The target is a TIGR01244 family phosphatase from Parvularcula. The site of interest is built from loops and neighbouring stretches of helix, and the binder is a 114-residue nanobody.

Target sequence: MDRPLNGRITVAGQISPDQLPAIKASGHNVLVDSRPDQEVGDDLQSERMRIAAEAAGLTFHYIPMTPGQMPEPSAVADFLAALQGGKVFAYCGGGPRAIVLASFAAAQEGKPIEEILDDARSAGIDLSPARQQLIERGASEG

Starting nanobody: QVQLVESGGGLVQVGGSLRLSCVVSGSTFGNAEIGWYRQAPGKRREMVADIYFLGITRYAGSVKGRFTISRDNAKKTSYLQMNNVKPEDTGVYYCRLESGGEYWGQGTQVTVSS

Computed backbone of the complex, before any changes:
Amino acid sequence: MDRPLNGRITVAGQISPDQLPAIKASGHNVLVDSRPDQEVGDDLQSERMRIAAEAAGLTFHYIPMTPGQMPEPSAVADFLAALQGGKVFAYCGGGPRAIVLASFAAAQEGKPIEEILDDARSAGIDLSPARQQLIERGASEG
Amino acid sequence: QVQLVESGGGLVQVGGSLRLSCVVSGSTFGNAEIGWYRQAPGKRREMVADIYFLGITRYAGSVKGRFTISRDNAKKTSYLQMNNVKPEDTGVYYCRLESGGEYWGQGTQVTVSS
Repeated sequence: MDRPLNGRITVAGQISPDQLPAIKASGHNVLVDSRPDQEVGDDLQSERMRIAAEAAGLTFHYIPMTPGQMPEPSAVADFLAALQGGKVFAYCGGGPRAIVLASFAAAQEGKPIEEILDDARSAGIDLSPARQQLIERGASEG
Repeated sequence: QVQLVESGGGLVQVGGSLRLSCVVSGSTFGNAEIGWYRQAPGKRREMVADIYFLGITRYAGSVKGRFTISRDNAKKTSYLQMNNVKPEDTGVYYCRLESGGEYWGQGTQVTVSS
């Protein structure tokens, strides 16, 4: 199930290539694949998802995130670059990694910490345990 | 070789409590994404709860406020505390681990009776 995180970002667990035309039609410009290729079979590899995304008119970014790890600064920077292309649909296996990555990108943009936590909660995840990490990465305390 | 073993299932009365355990062996546990899923008869397996780094958690709407996931890294164990159980909670509960691959336990049956 996909969920809006905010006006610029939708997050989801694993999707299939046949969903990409509908994702484009709903107003998204960019697909971010945060699921490492080692977690998926041949049909869901990033190269296959890239081909399908570009065919549907979406810009594609492969920004793999290892389960259970804090987003690397480079992954956050790549996500911010993806946002320059428009509205982002970001997916992983179950959903949490996409939410966490997008939240740290918002932190690096200096967004208010309470806004970041509220948006994540609306998308189904309580990021309050990461409050200090988000502030350290740039979230404002307003 | 990664193995996940669930335990703690059984019969529980409506409104009662039950604690499930998942012991992990053969893997680095501390960086893993750990979750609990369930499958009722005739239904698809569904996410119940998962726990991520720093203790970040996610819950299915149907169990939020009633179930609590936790982990003990020293024991390589995840727990699912099930409080105020309902008949809809009946099913086989599976532990899921994501750590360089996806691993599942054998499942433990939970049956909620009136």

All structures here are modelled, and every verdict on binding is a prediction drawn from them, with nothing measured. Residues are numbered sequentially along each chain, without an antibody scheme. Each step edits the current lead, initially the starting nanobody, which cannot be placed reliably on the target.

The first step, F53L in CDR2, is predicted to bind worse than the current lead. Leucine keeps the position hydrophobic but gives up the broad aromatic face. Neither design has a dependable pose, so no particular contact can be blamed.

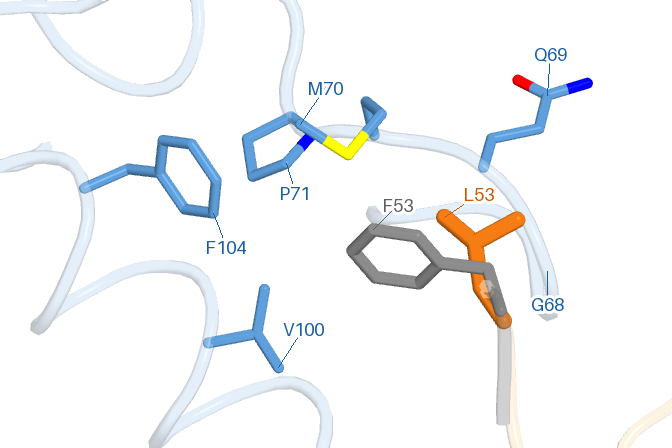
F53L near target Gly68, Met70 and Val100, with the old side chain gray, the new one orange and target residues blue. The close-ups each come from a single predicted structure, whose polar contacts are dashed; a bond that most other predictions lack is treated as absent in the text.

In the E98I variant, modelled binding is about as strong as in the current lead. Exchanging this CDR3 acid for a branched hydrocarbon leaves the pose unresolved, and the edit is not kept.

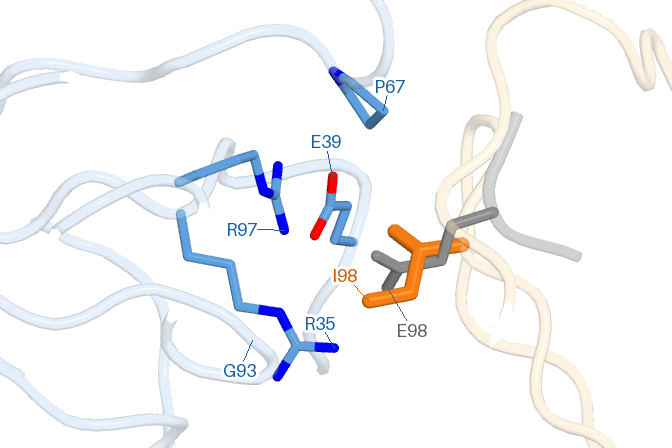
E98I with target Arg35, Glu39, Pro67 and Arg97.

With S99A in place, the nanobody is expected to bind much the same. Removing the CDR3 hydroxyl does nothing to settle the placement, and serine stays.

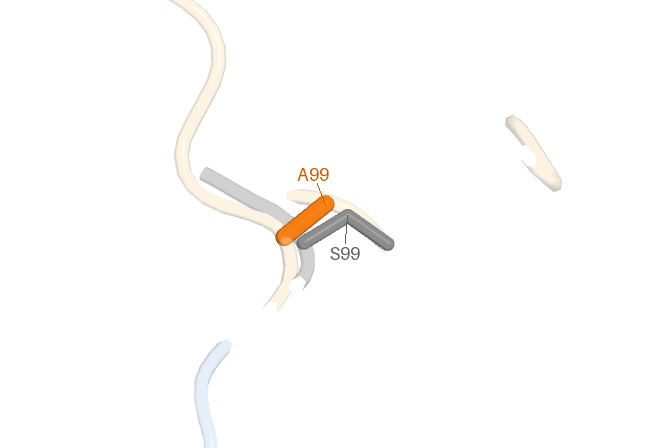
S99A, with no target residue close enough to draw.

Relative to the current lead, L54I is predicted to bind worse. This CDR2 edit moves the side chain's branch closer to the backbone. Shape may therefore matter here, though there are no trustworthy contacts to confirm it.

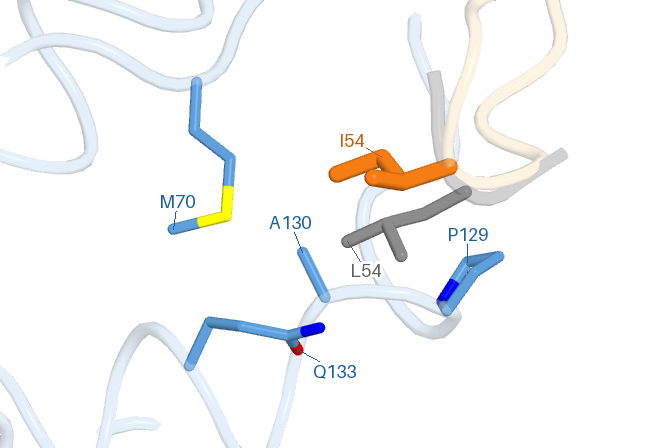
L54I with target Met70, Pro129, Ala130 and Gln133.

In the I56L variant, computed binding is weaker. This is the reverse exchange, two residues along, and again neither design docks convincingly. Leucine and isoleucine appear not to be interchangeable in this loop.

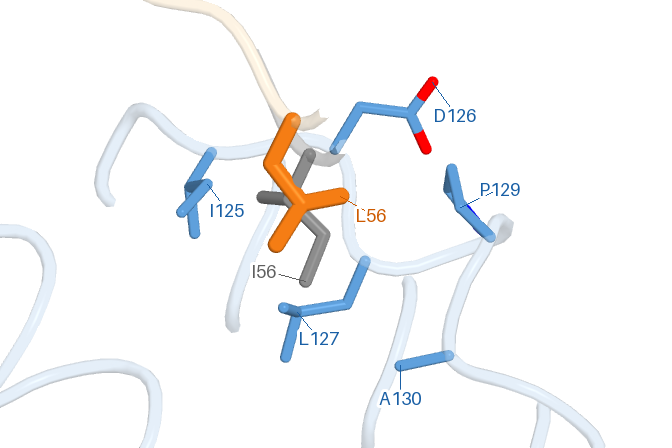
I56L with target Ile125, Leu127 and Pro129.

With G55N in place, the nanobody is expected to bind better, and it becomes the current lead. A defined pose now emerges, yet binder Asn55 makes no consistent contact with the target. The benefit is presumably indirect: replacing a flexible glycine may restrict CDR2 to a shape that presents its neighbours well.

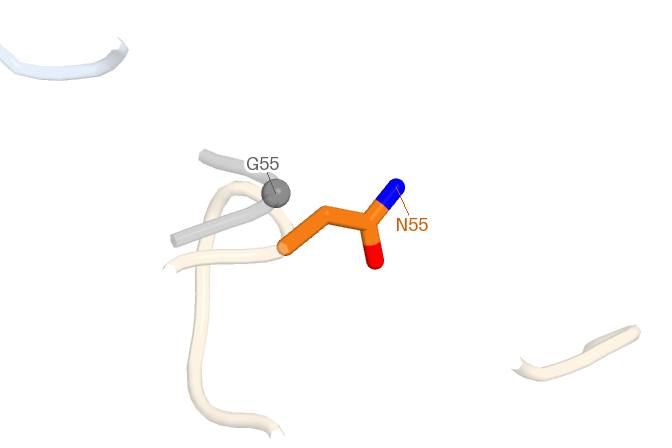
G55N, with no target residue near enough to show.

Against this new lead, Y52D is predicted to bind far worse. Binder Tyr52, in CDR2, rests against target Pro96, whereas the aspartate variant has no reliable pose. A short, charged side chain is probably a poor substitute for a ring covering the nonpolar surface of a proline.

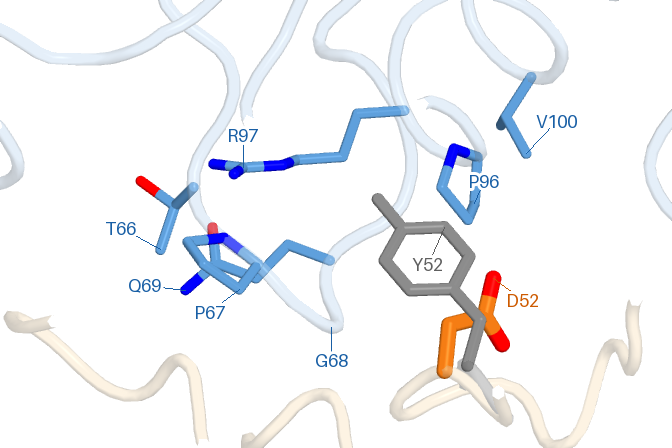
Y52D laid onto the earlier design's pose, with target Pro67, Pro96, Arg97 and Val100.

In the Y52R/F53Y variant, modelled binding is much weaker. In the lead, binder Tyr52 meets target Pro96 while binder Phe53 nestles against target Gly68, Met70 and Val100; after the edits, the placement becomes uncertain. Both add polarity at a largely nonpolar surface, a charge in one case and a hydroxyl in the other, and their effects cannot be separated.

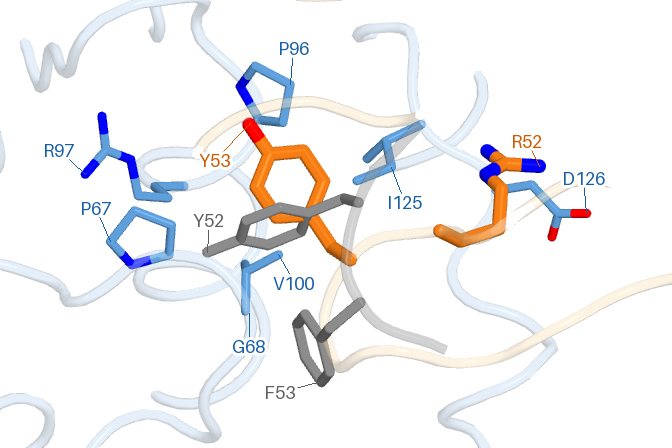
Y52R/F53Y with target Gly68, Pro96, Arg97 and Val100.

With Y52H in place, the nanobody is expected to bind far worse. The defined pose disappears, and with it the contact with target Pro96. Histidine is aromatic but smaller and more polar than tyrosine, which suggests that a ring alone is not enough.

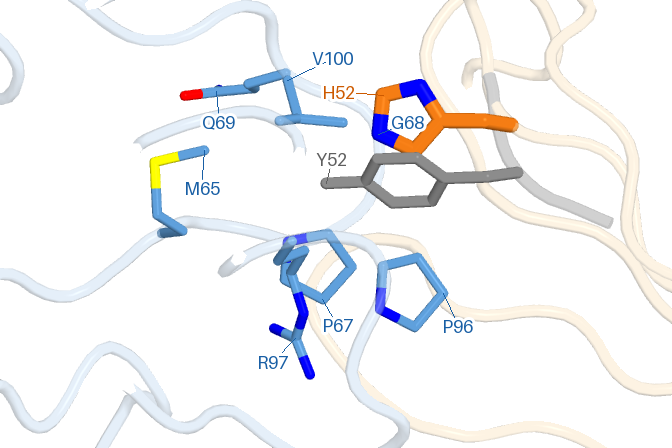
Y52H with target Pro67, Pro96, Arg97 and Val100.

Relative to the current lead, E33R is predicted to bind worse. Binder Glu33, in CDR1, lies against target Pro67 and forms a salt bridge with target Arg97. The arginine variant cannot be placed with confidence, plausibly because reversing the charge turns that attraction into repulsion.

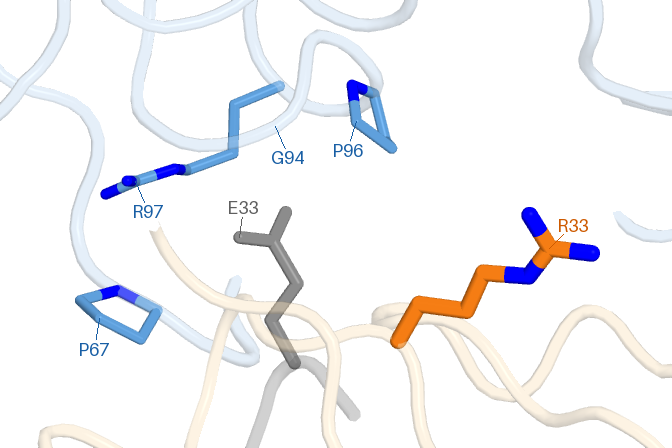
E33R with target Pro67, Pro96 and Arg97.

In the Y52F variant, computed binding is about as strong as in the lead. Phenylalanine keeps the contact with target Pro96 and also reaches target Val100 and Ile125. The tyrosine hydroxyl thus looks dispensable, but the added packing brings no clear gain, and the edit is not carried forward.

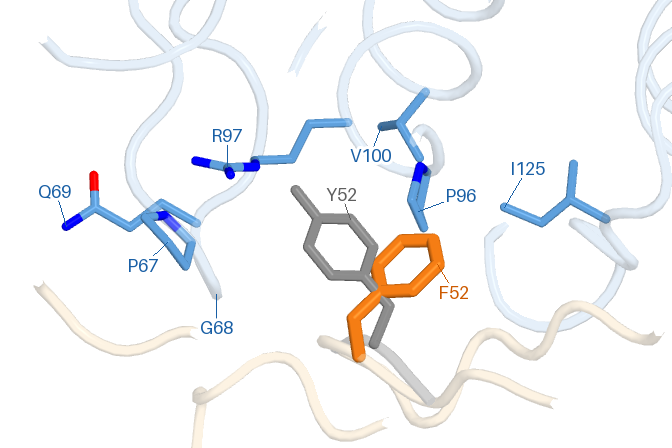
Y52F with target Pro96, Val100 and Ile125.

With Y52D/E98K in place, the nanobody is expected to bind worse. In the lead, binder Tyr52 covers target Pro96, and binder Glu98 forms a salt bridge with target Arg35 while touching target Pro67 and the like-charged Glu39. The variant has no settled pose. Lysine could trade repulsion from Glu39 for repulsion from Arg35, but Y52D is already damaging alone, so this says little about the lysine.

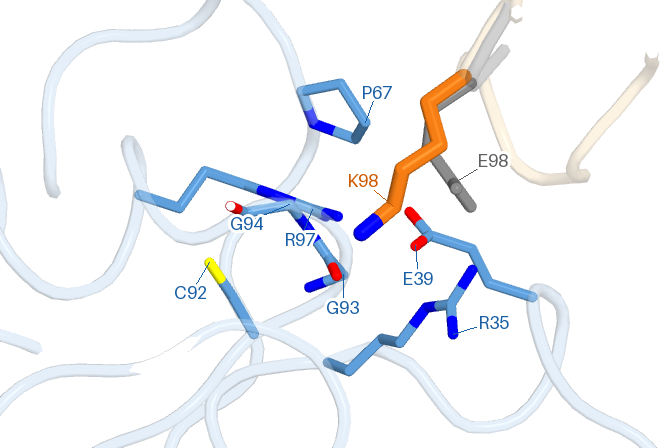
E98K, with the variant laid onto the earlier design's pose, near target Arg35, Glu39, Pro67 and Arg97.

Compared with the current lead, T57Y is predicted to bind worse. Binder Thr57, in CDR2, makes a backbone-to-backbone hydrogen bond with target Asp126, and the tyrosine variant no longer docks reliably. That bond does not use the side chain, so the contacts leave the loss unexplained. One possibility is that beta-branched threonine helps hold the backbone extended.

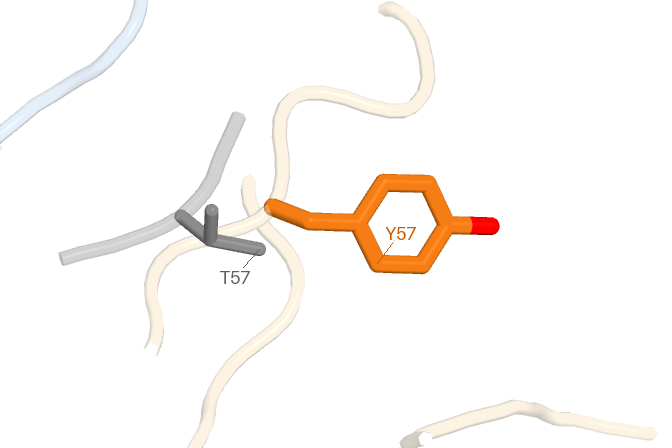
T57Y, with no target residue within drawing range.

In the E102Y variant, modelled binding is much weaker. Binder Glu102, in CDR3, forms a salt bridge with target Arg35, which neutral tyrosine cannot reproduce, and the pose becomes uncertain. The size of the loss suggests that this charge pair is an important anchor.

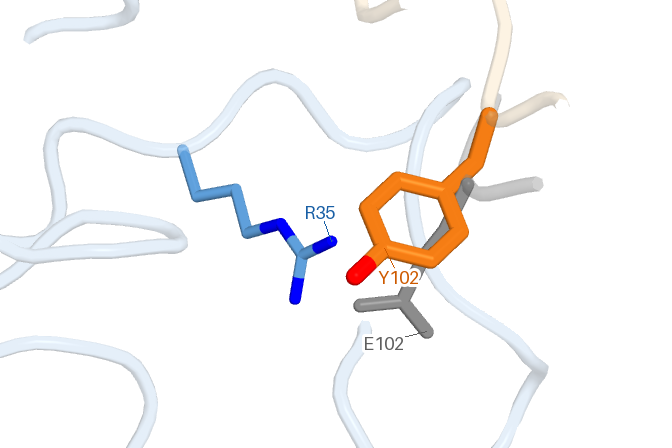
E102Y with target Arg35.

With G100N in place, the nanobody is expected to bind about the same. Either residue at this CDR3 position only grazes target Gln38, as befits the rim of an interface. Elsewhere, binder Arg58 picks up contact with target Ile125 without evident benefit, and the lead keeps its glycine.

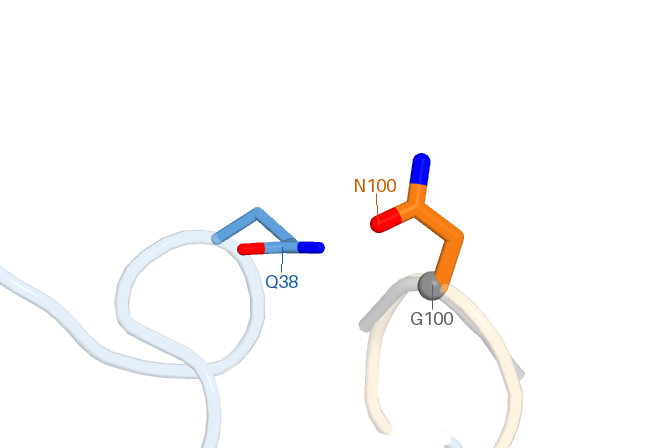
G100N with target Gln38.

Relative to the current lead, Y52M/R58A is predicted to bind better, and both edits are carried forward. Binder Met52 retains the contact with target Pro96 and adds Val100. Binder Arg58 touches Pro96 and hydrogen-bonds to the backbone of target Gly94; Ala58 gives up that bond but sits against both Pro96 and target Ile125. Next door, binder Tyr59 gains a backbone-to-backbone hydrogen bond with target Gly124. A flexible hydrophobic side chain and a small one may together let CDR2 settle more closely, though neither edit is tested alone.

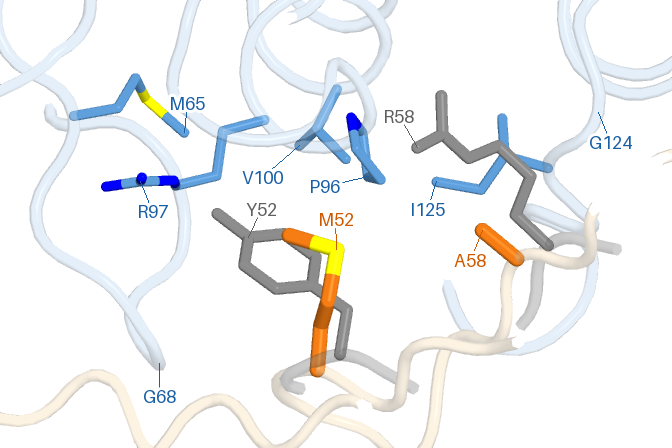
Y52M/R58A with target Pro96, Val100, Gly124 and Ile125.

In the E98L variant, computed binding is much stronger than in the current lead, and the edit is kept. In that lead, binder Glu98 touches target Pro67 and now makes its salt bridge with target Arg97, but still lies near target Glu39. Leucine keeps the Pro67 contact and sheds both the attraction and the repulsion. Elsewhere, binder framework residue Met47 comes against target Pro96 and binder Arg96 is no longer close to the like-charged target Arg35, although binder Glu102 now approaches Glu39.

A reasonable inference is that holding an acid beside Glu39 and a proline costs more than its salt bridge returns. Removing the charge is not sufficient in every setting, however, since E98I makes no clear difference to the starting design. Leucine's shape may matter, or the gain may need an established pose.

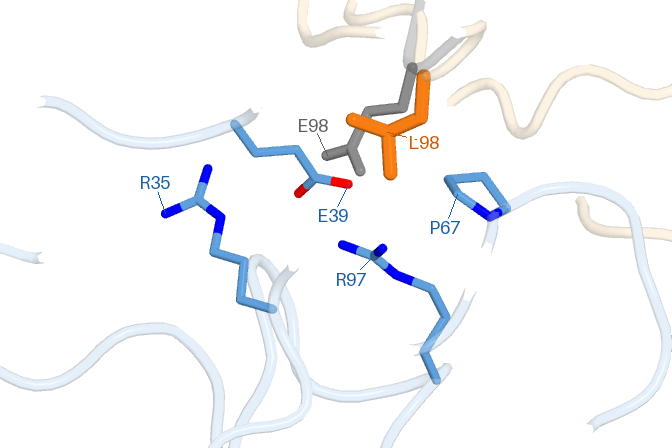
E98L with target Arg35, Glu39, Pro67 and Arg97.

The best design overall carries Y52M/G55N/R58A/E98L. It is predicted to bind far better than the starting nanobody, and its interface is modelled with confidence.

Final nanobody: QVQLVESGGGLVQVGGSLRLSCVVSGSTFGNAEIGWYRQAPGKRREMVADIMFLNITAYAGSVKGRFTISRDNAKKTSYLQMNNVKPEDTGVYYCRLLSGGEYWGQGTQVTVSS

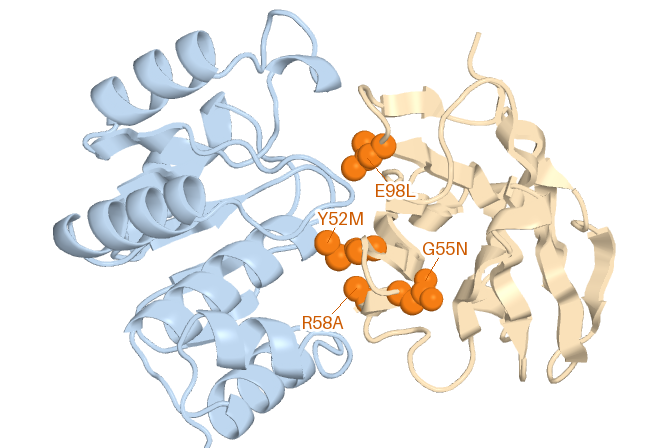
The whole final complex, with the target pale blue, the binder pale orange and the side chains that differ from the start as orange spheres.

Against this target, the predictions favor a hydrophobic CDR2 with closely fitted shapes. Binder position 52 suits a sizeable, mostly nonpolar side chain, finally a methionine against target Pro96, Arg97 and Val100, accompanied by a small Ala58 against target Pro96 and Ile125. Binder Met47 and Asp50 also border that proline. Binder Phe53 covers target Gly68 to Met70 and Val100, binder Leu54 meets target Pro129, Ala130 and Gln133, and binder Ile56 lies along target Ile125, Leu127 and Pro129. The backbones of binder Thr57 and Tyr59 pair with those of target Asp126 and Gly124, and asparagine is preferred to glycine at binder position 55, apparently for the loop's own shape.

Outside CDR2, the predictions favor acids at binder positions 33 and 102, facing target Arg97 and Arg35 respectively, and a neutral leucine at 98 against target Pro67. Some like-charge proximity is tolerated, with binder Arg96 near target Arg97 and binder Glu102 near target Glu39. What they advise against is a charged residue or histidine at binder position 52, replacing the anchoring glutamates, a bulky tyrosine at 57, and assuming that conservative swaps at 53, 54 or 56 are harmless.